# A nanobody against Synchytrium Pcc1

The site on the Synchytrium transcription factor Pcc1 poses a problem of mixed chemistry. It is mostly helical, with aliphatic and aromatic side chains lying among polar and charged ones. A binder has to cover the greasy surface while leaving the polar groups either water or a suitable partner.

Target sequence: MTSNASLPYKAELHIPFPTSRQAHIARTVLQVDKDPRPSESNKELAVLDGNVLHVIYRANSLKLARAAVNGFMDHVILVIQTLESFDDEAAI

Starting nanobody (VHH, 115 residues): QVQLVESGGGLVQAGGSLRLSCAASGFSVENAINAWYRQAPGKEREWVAAILAGWGFTKYADSVKGRFTISRDNAKNTVYLQMNSLKPEDTAVYYCYVLGASRYWGQGTQVTVSA

In silico complex, binder last:
């Protein structure tokens, strides 16, 4: 919908998970988080090589790009903490 | 606005059964991580059971495996915990937990298992 030219500020994240299952669960949960200003930013999520969550944020300002990444990383921390609470000795 | 409404707690004799419900509004349980935690007096909150986003894989703490079943009804947007063969050690406040777009906790429902 929006082009790279209209959203020139890019952030790219690669987040490794212990297992492919955890990476896909994380993608499902994190994908439902809507951009706060959808015409001013967007995110794309994919799982690469089984267990790496690849994230591309694009925004129309540096301030918005930084805020979006910070909020996303807070959400990622919650996902990781939640998954770890289920694991006494084994990964999901 | 997201709300979680827990129900189904109460007093039951050892060996009995209870079914807890966590009815959600404001988001879809199918696309979230749903779990039950419990906290007994003087103890730390501990994880009990989870049903994971998407395909609905389930996992259980060792102390409840084989006795408790977590399930999800996407049409009613509700998560359940079926608790069978209850023991006094299961006495606790049970909290439903949802991690979707944000993290949410229920208010808790008391389960008391008499010897």
């Amino acid at each position: 919908m929006t082009s790279n030219a209209s959203l020139p500020y890019k952030a790219e994240l690669h987040i490794p998970f212990p297992t492919s299952r955890q990476a896909h669960i994380a993608r499902t949960v994190l994908q439902v988080d809507k951009d706060p200003r959808p015409s001013e930013s967007n995110k794309e999520l994919a799982v690469l090589d089984g267990n790496v969550l690849h994230v591309i944020y694009r925004a129309n300002s540096l301030k918005l790009a930084r805020a979006a990444v910070n909020g996303f990383m807070d959400h990622v921390i919650l996902v990781i903490q939640t998954l770890e609470s289920f694991d006494d000795e084994a990964a999901i | 606005q997201v709300q979680l409404v827990e129900s189904g707690g109460g007093l039951v004799q050892a060996g009995g059964s209870l079914r807890l419900s966590c009815a959600a509004s404001g988001f879809s349980v199918e696309n979230a991580i749903n779990a039950w935690y419990r906290q007994a007096p003087g103890k730390e909150r501990e994880w009990v059971a989870a049903i994971l986003a998407g395909w609905g894989f389930t996992k259980y703490a060792d102390s409840v495996k084989g006795r408790f079943t977590i399930s999800r009804d996407n049409a009613k947007n509700t998560v359940y915990l079926q608790m069978n063969s209850l023991k006094p050690e299961d006495t606790a406040v049970y909290y439903c937990y949802v991690l979707g777009a944000s993290r949410y906790w229920g208010q808790g429902t008391q389960v008391t298992v008499s010897a």

Numbering runs sequentially along each chain and follows no antibody scheme. Every structure and binding outcome here comes from a model, and none is measured. Each round changes the running best, which at first is the starting design.

## The CDR loops and the target helices

Round 1 changes the binder's N to L at position 31 and K to S at position 59. N31, in CDR1, rests against target V32, while K59, in CDR2, grazes target F86 and D87. With this pair, the binder is predicted to bind far more loosely. It has no reliable pose, and the effects of the changes cannot be separated. Both are dropped.

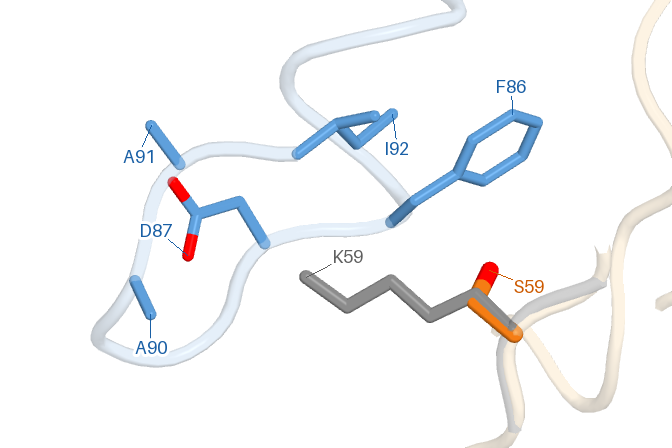
K to S at position 59, overlaid on the earlier pose, with the old side chain gray, the new one orange, and target F86, D87, A90, A91 and I92 blue. These views use one predicted model apiece and draw its polar contacts as dashes; a bond that most other predictions lack is treated as absent in the text.

Round 2 combines N to L at position 31 with A to M at position 35. The original residues touch target V32 and F86, respectively. Relative to the running best, the pair makes a poorer predicted binder and is discarded. The pose is uncertain. Methionine may crowd target F86, but the leucine, shared with round 1, could also be responsible.

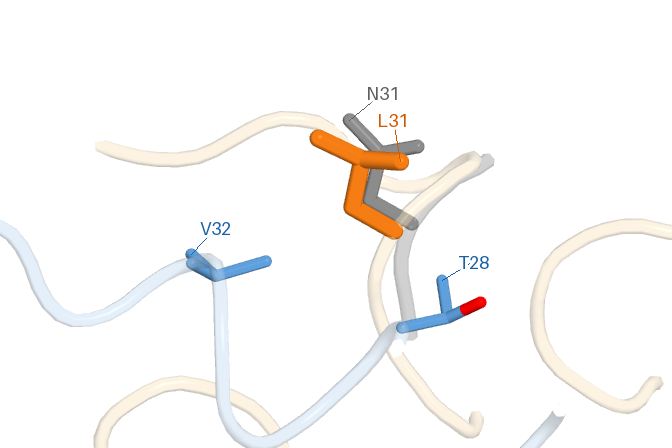
N to L at position 31, with target T28 and V32.

Round 3 changes F to W at position 57, where the CDR2 ring lies against target R21. With tryptophan built in, the target is expected to find the binder an essentially unchanged partner. The larger ring keeps target R21 and reaches I25, and binder D62 no longer sits near the like-charged target D88. Neither brings a clear benefit, so F57 stays.

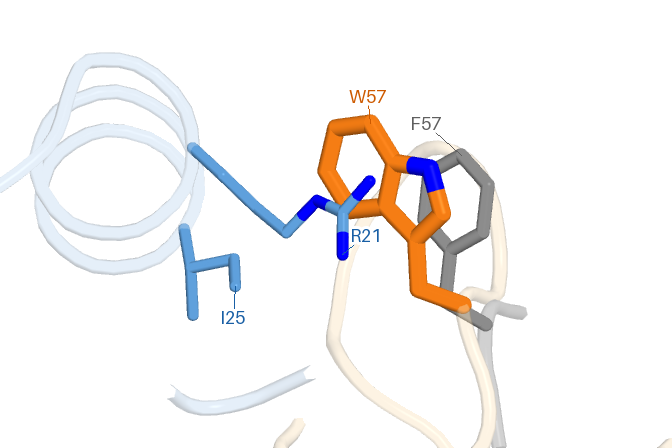
F to W at position 57, with target R21 and I25.

Round 4 changes G to D at position 100 in CDR3. The glycine backbone forms a hydrogen bond to target H75. Under this change, predicted affinity moves downward, and glycine is retained. No dependable pose emerges. The loop may need a backbone shape that glycine adopts easily, or an acid may be unwelcome here.

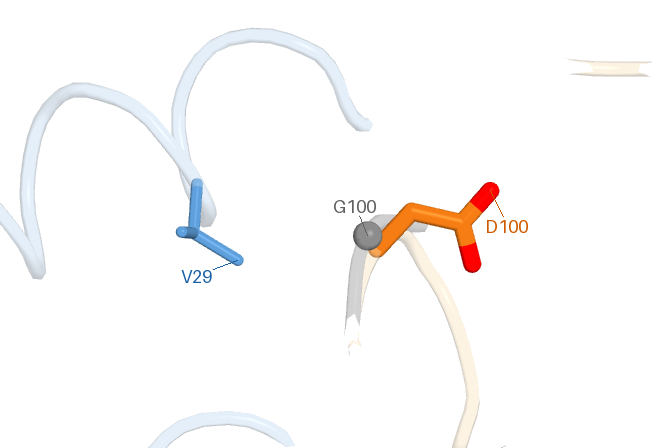
G to D at position 100, with target V29.

Round 5 changes A to W at position 32 and I to L at position 33. A32 only brushes target V29, whereas I33 nestles among target I25, V29, T82, L83 and F86. This variant is modelled as binding far more loosely and is set aside. It cannot be placed with confidence. Either tryptophan's bulk or leucine's different branching could spoil the hydrophobic fit.

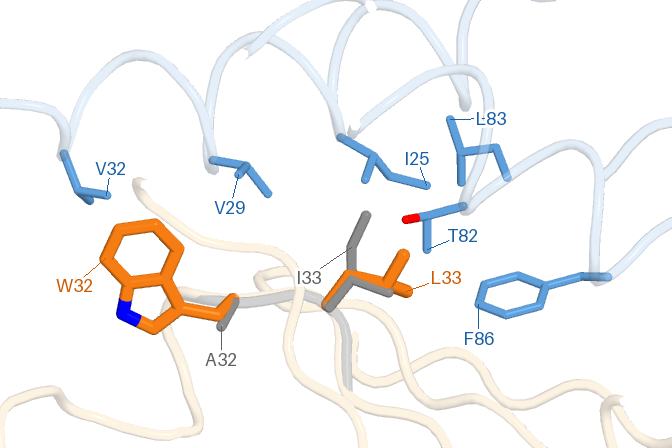
A to W at position 32 and I to L at position 33, overlaid on the earlier pose, with target I25, V29, V32, T82, L83 and F86.

Round 6 changes N to Y at position 31 and S to V at position 102. N31 meets target V32, and S102 just reaches target H75. Relative to the running best, the result is a roughly equivalent predicted binder, and it is not adopted. Y31 lies across target T28 and V32, while V102 makes no lasting contact. Position 31 appears to have room for a ring.

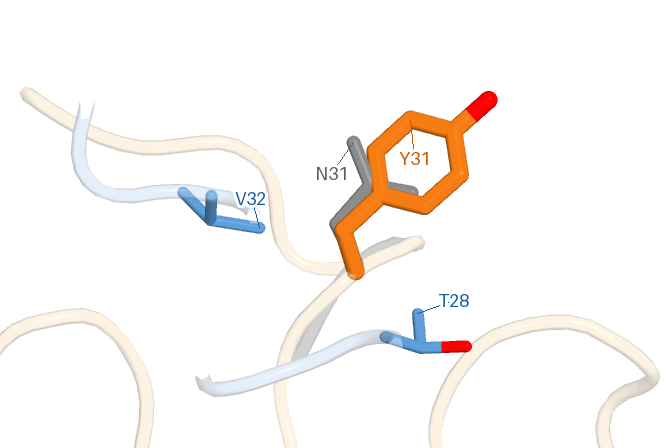
N to Y at position 31, with target T28 and V32.

Round 7 changes F to L at position 57 and L to P at position 99. F57 leans on target R21, and L99 on target L78, V79 and T82. If both are introduced, the target is predicted to find a far looser partner, so neither is kept. The pose is unresolved. Proline could remove hydrophobic contact and distort CDR3, though this round does not isolate it.

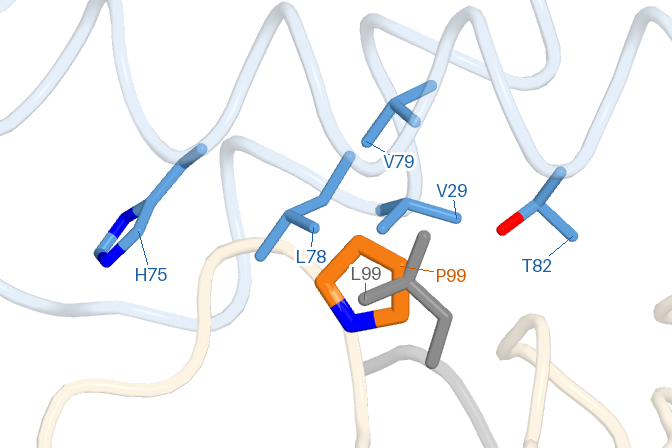
L to P at position 99, with target V29, H75, L78, V79 and T82.

Round 8 changes A to S at position 101, where alanine lightly touches target V32, D33 and H75. Under this change, computed affinity hardly moves, and the starting design remains the running best. Serine skims target D33 and H75, its hydroxyl apparently adding little. Binder D62 again loses its proximity to target D88.

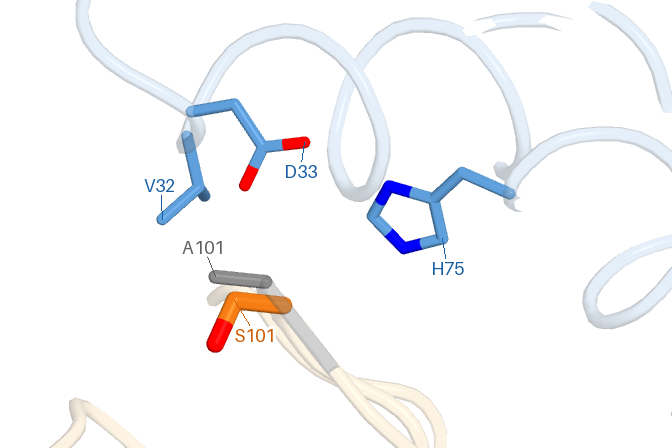
A to S at position 101, with target V32, D33 and H75.

## CDR2 and the hydrophobic patch

Round 9 changes W to D at position 55, where the CDR2 tryptophan has no persistent contact with the target. With aspartate, the binder is predicted to bind more tightly and becomes the running best. D55 forms a salt bridge with target R21, the likely source of the gain. Binder D62 also leaves the vicinity of target D88, but that happens without benefit in rounds 3 and 8.

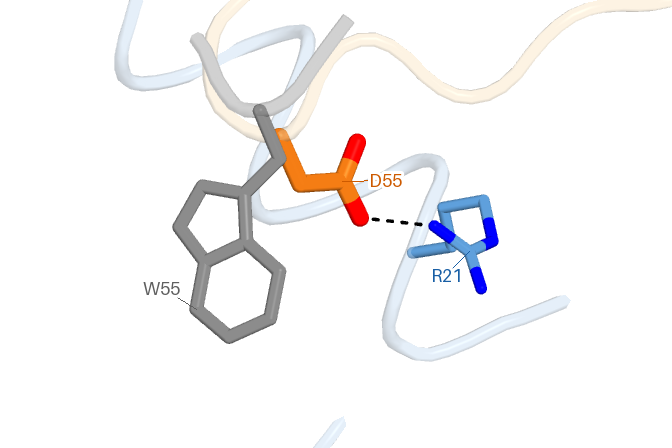
W to D at position 55, with target R21.

Round 10, now carrying D55, changes I to W at position 33 and L to S at position 99. I33 sits among target I25, V29, T82, L83 and F86, and L99 covers target L78, V79 and T82. Relative to the running best, this is a far poorer predicted binder, and it is dropped. There is no trustworthy pose. Crowding by tryptophan and lost hydrophobic contact with serine are both plausible.

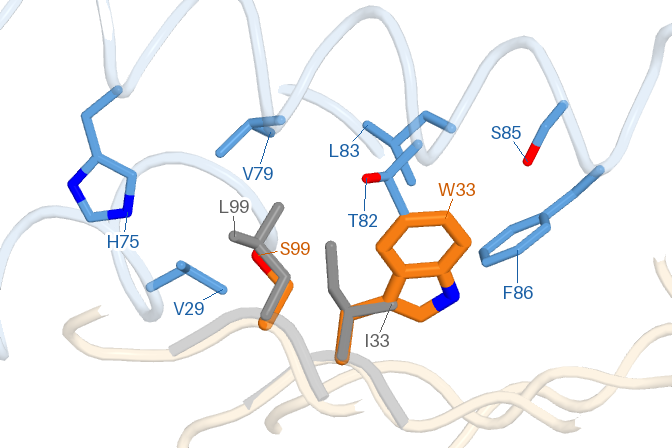
I to W at position 33 and L to S at position 99, overlaid on the earlier pose, with target residues including V29, V79, T82 and F86.

Round 11 changes F to Y at position 57, whose ring contacts target R21. With tyrosine in place, the target is expected to find much the same partner, and F57 remains. Y57 still rests on target R21, so the added hydroxyl seems to be tolerated without finding a useful role.

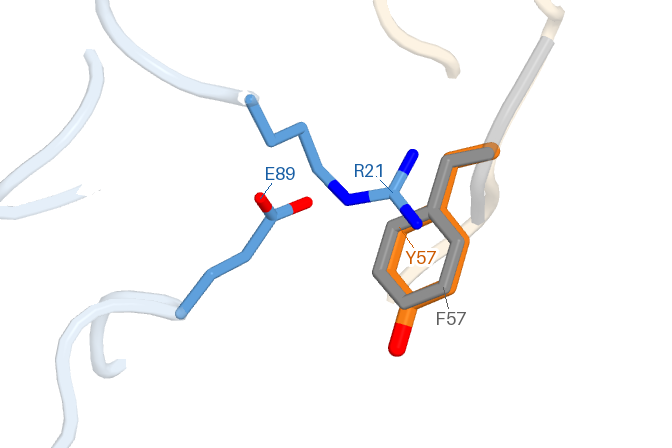
F to Y at position 57, with target R21 and E89.

Round 12 changes A to M at position 50, where the CDR2 methyl group meets target F86. Under this change, predicted affinity falls sharply, and alanine stays. Methionine still touches target F86, but binder L52 no longer does. The longer chain probably disrupts the fit of its neighbours around that ring.

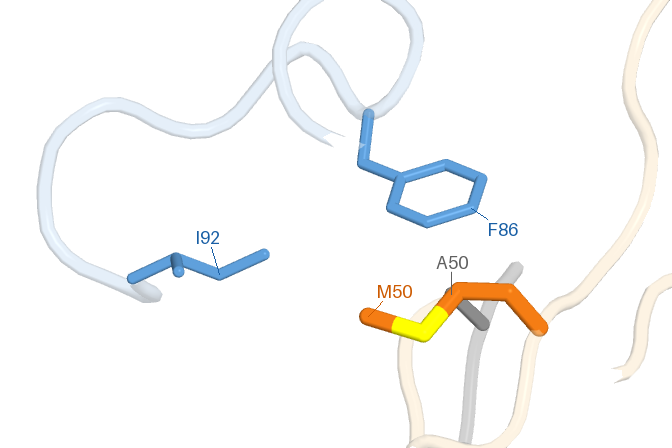
A to M at position 50, with target F86 and I92.

Round 13 changes A to Y at position 50, replacing the same contact with target F86. The variant is modelled as binding more loosely and is not kept. Y50 meets target F86, but binder L52 and K59 lose it. K59 picks up target E89, and binder I33 loses target L83. Crowding again seems likely, although tyrosine costs less than methionine, so size alone does not set the penalty.

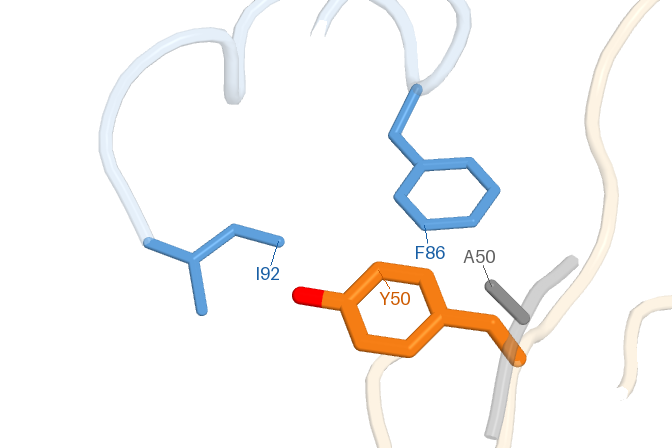
A to Y at position 50, with target F86 and I92.

Round 14 changes only I to W at position 33, where isoleucine contacts target I25, V29, T82, L83 and F86. Relative to the running best, this makes a far poorer predicted binder, and I33 is retained. No reliable pose results. Tryptophan is thus damaging even without the serine of round 10, probably because it cannot fit the space that isoleucine fills.

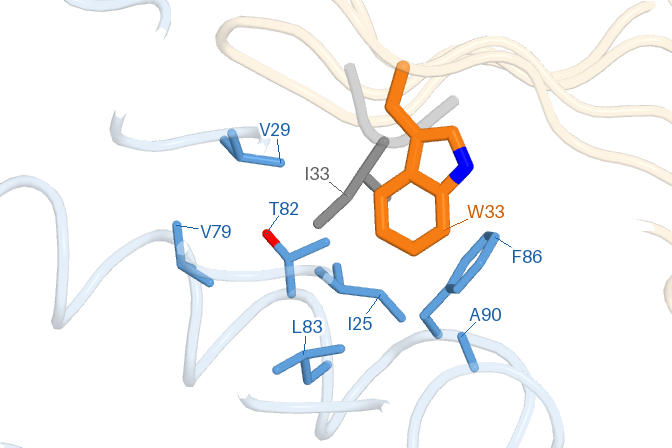
I to W at position 33, with target residues including I25, V29, T82, L83 and F86.

## The CDR3 and CDR2 sides of the site

Round 15 changes G to E at position 100, whose backbone hydrogen-bonds to target H75. If glutamate goes in, the target is predicted to find a looser partner, so glycine stays. E100 lies against target V32, and the hydrogen bond is gone. As with aspartate, the cause may be reduced backbone freedom or a negative charge beside nonpolar surface.

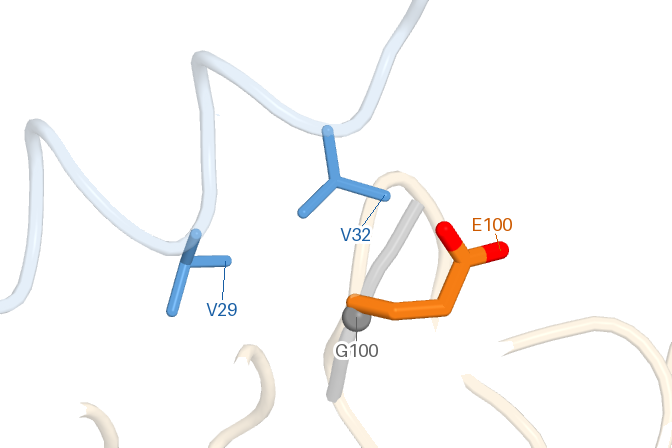
G to E at position 100, with target V29 and V32.

Round 16 changes A to P at position 101, where alanine now makes only glancing contact with target D33 and H75. Under this change, predicted affinity moves upward, and P101 joins D55 in the running best. Proline settles against target V29, L30, V32, D33 and H75, while binder G100 loses its hydrogen bond to target H75. The broader packing, perhaps helped by a stiffer loop, appears to outweigh that loss.

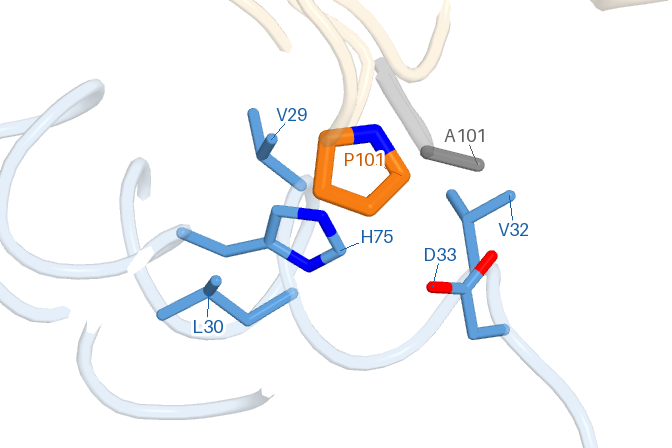
A to P at position 101, with target V29, L30, V32, D33 and H75.

Round 17 changes A to M at position 50, this time with P101 present. The alanine still sits against target F86. This binder is predicted to bind far more loosely and is discarded. M50 reaches target F86 and I92, but binder L52 loses target F86, and P101 loses target V29 and L30. Extra bulk here may shift the binder enough to disturb CDR3 too.

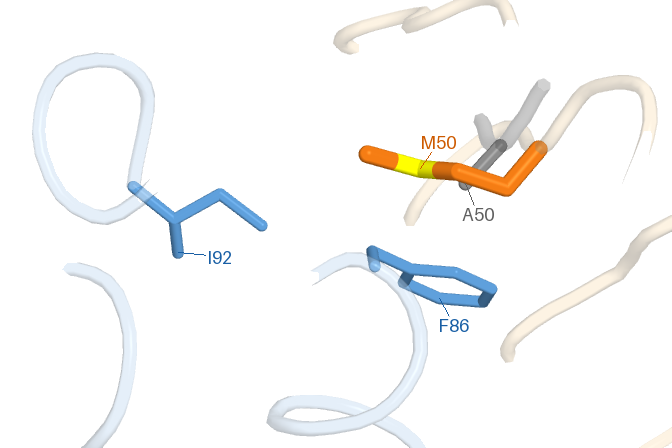
A to M at position 50, with target F86 and I92.

Round 18 changes R to W at position 103, where the CDR3 arginine lies against target L78. Relative to the running best, this makes a far poorer predicted binder, and arginine stays. Tryptophan keeps target L78, yet binder P101 loses target V29, L30 and D33. The rigid ring plausibly displaces the loop where a flexible arginine can adapt.

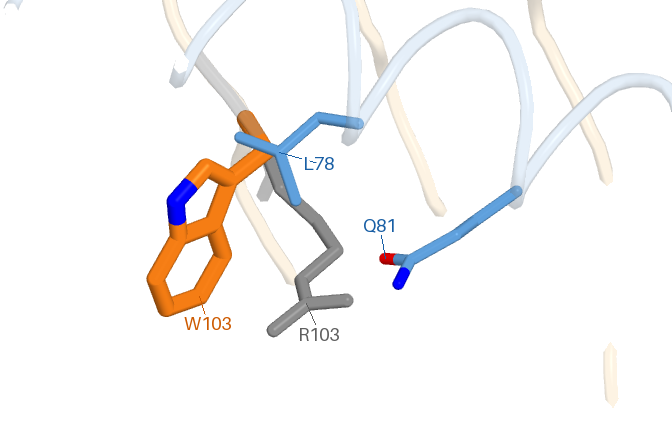
R to W at position 103, with target L78 and Q81.

Round 19 changes F to L at position 57 and T to I at position 58. F57 rests on target R21, and T58 has no stable target contact. With both installed, the target is predicted to find a tighter partner, which becomes the running best. L57 keeps target R21, and I58 also lacks a stable contact. Binder Y37 gains packing against target S85, while I33 loses target L83 and L99 loses target T82. These contacts do not explain the gain, and neither change can take the credit alone.

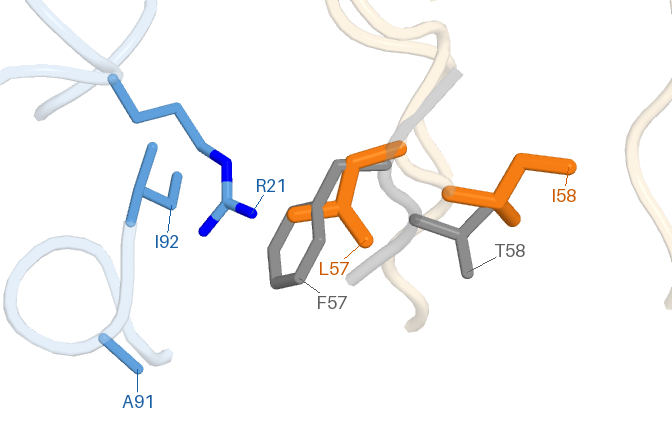
F to L at position 57 and T to I at position 58, with target R21, A91 and I92.

## The whole interface

The best design overall comes from round 19 and carries D55, L57, I58 and P101. It is predicted to bind far better than the start, with a confidently modelled interface.

Final sequence: QVQLVESGGGLVQAGGSLRLSCAASGFSVENAINAWYRQAPGKEREWVAAILAGDGLIKYADSVKGRFTISRDNAKNTVYLQMNSLKPEDTAVYYCYVLGPSRYWGQGTQVTVSA

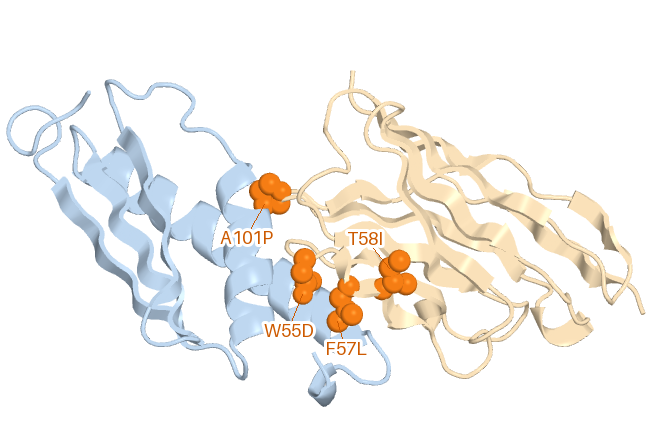
The final complex, with the target pale blue, the binder pale orange and the side chains that differ from the start as orange spheres.

The predictions favor a closely fitted hydrophobic centre. Binder I33 covers target I25, V29, T82 and F86, and a small A50 lets L52 share target F86 alongside W47. Binder L99 covers target L78 and V79, though it is only ever replaced in paired changes. Binder Y37 and Y97, both untested, hydrogen-bond to target S85 and T82, respectively.

Around that centre, they favor an acid at binder position 55 to pair with target R21, and proline at 101 against target V29, L30, V32, D33 and H75, with G100 and R103 retained. Binder K59 also forms a salt bridge with target D88 in the final model. Position 57 accepts any of the aromatic rings tried, and leucine there is favored together with I58.

The predictions argue against bulky side chains at binder position 50, tryptophan at 33 or 103, and acids at 100. On this surface, a larger side chain can keep its own contact while costing its neighbours theirs.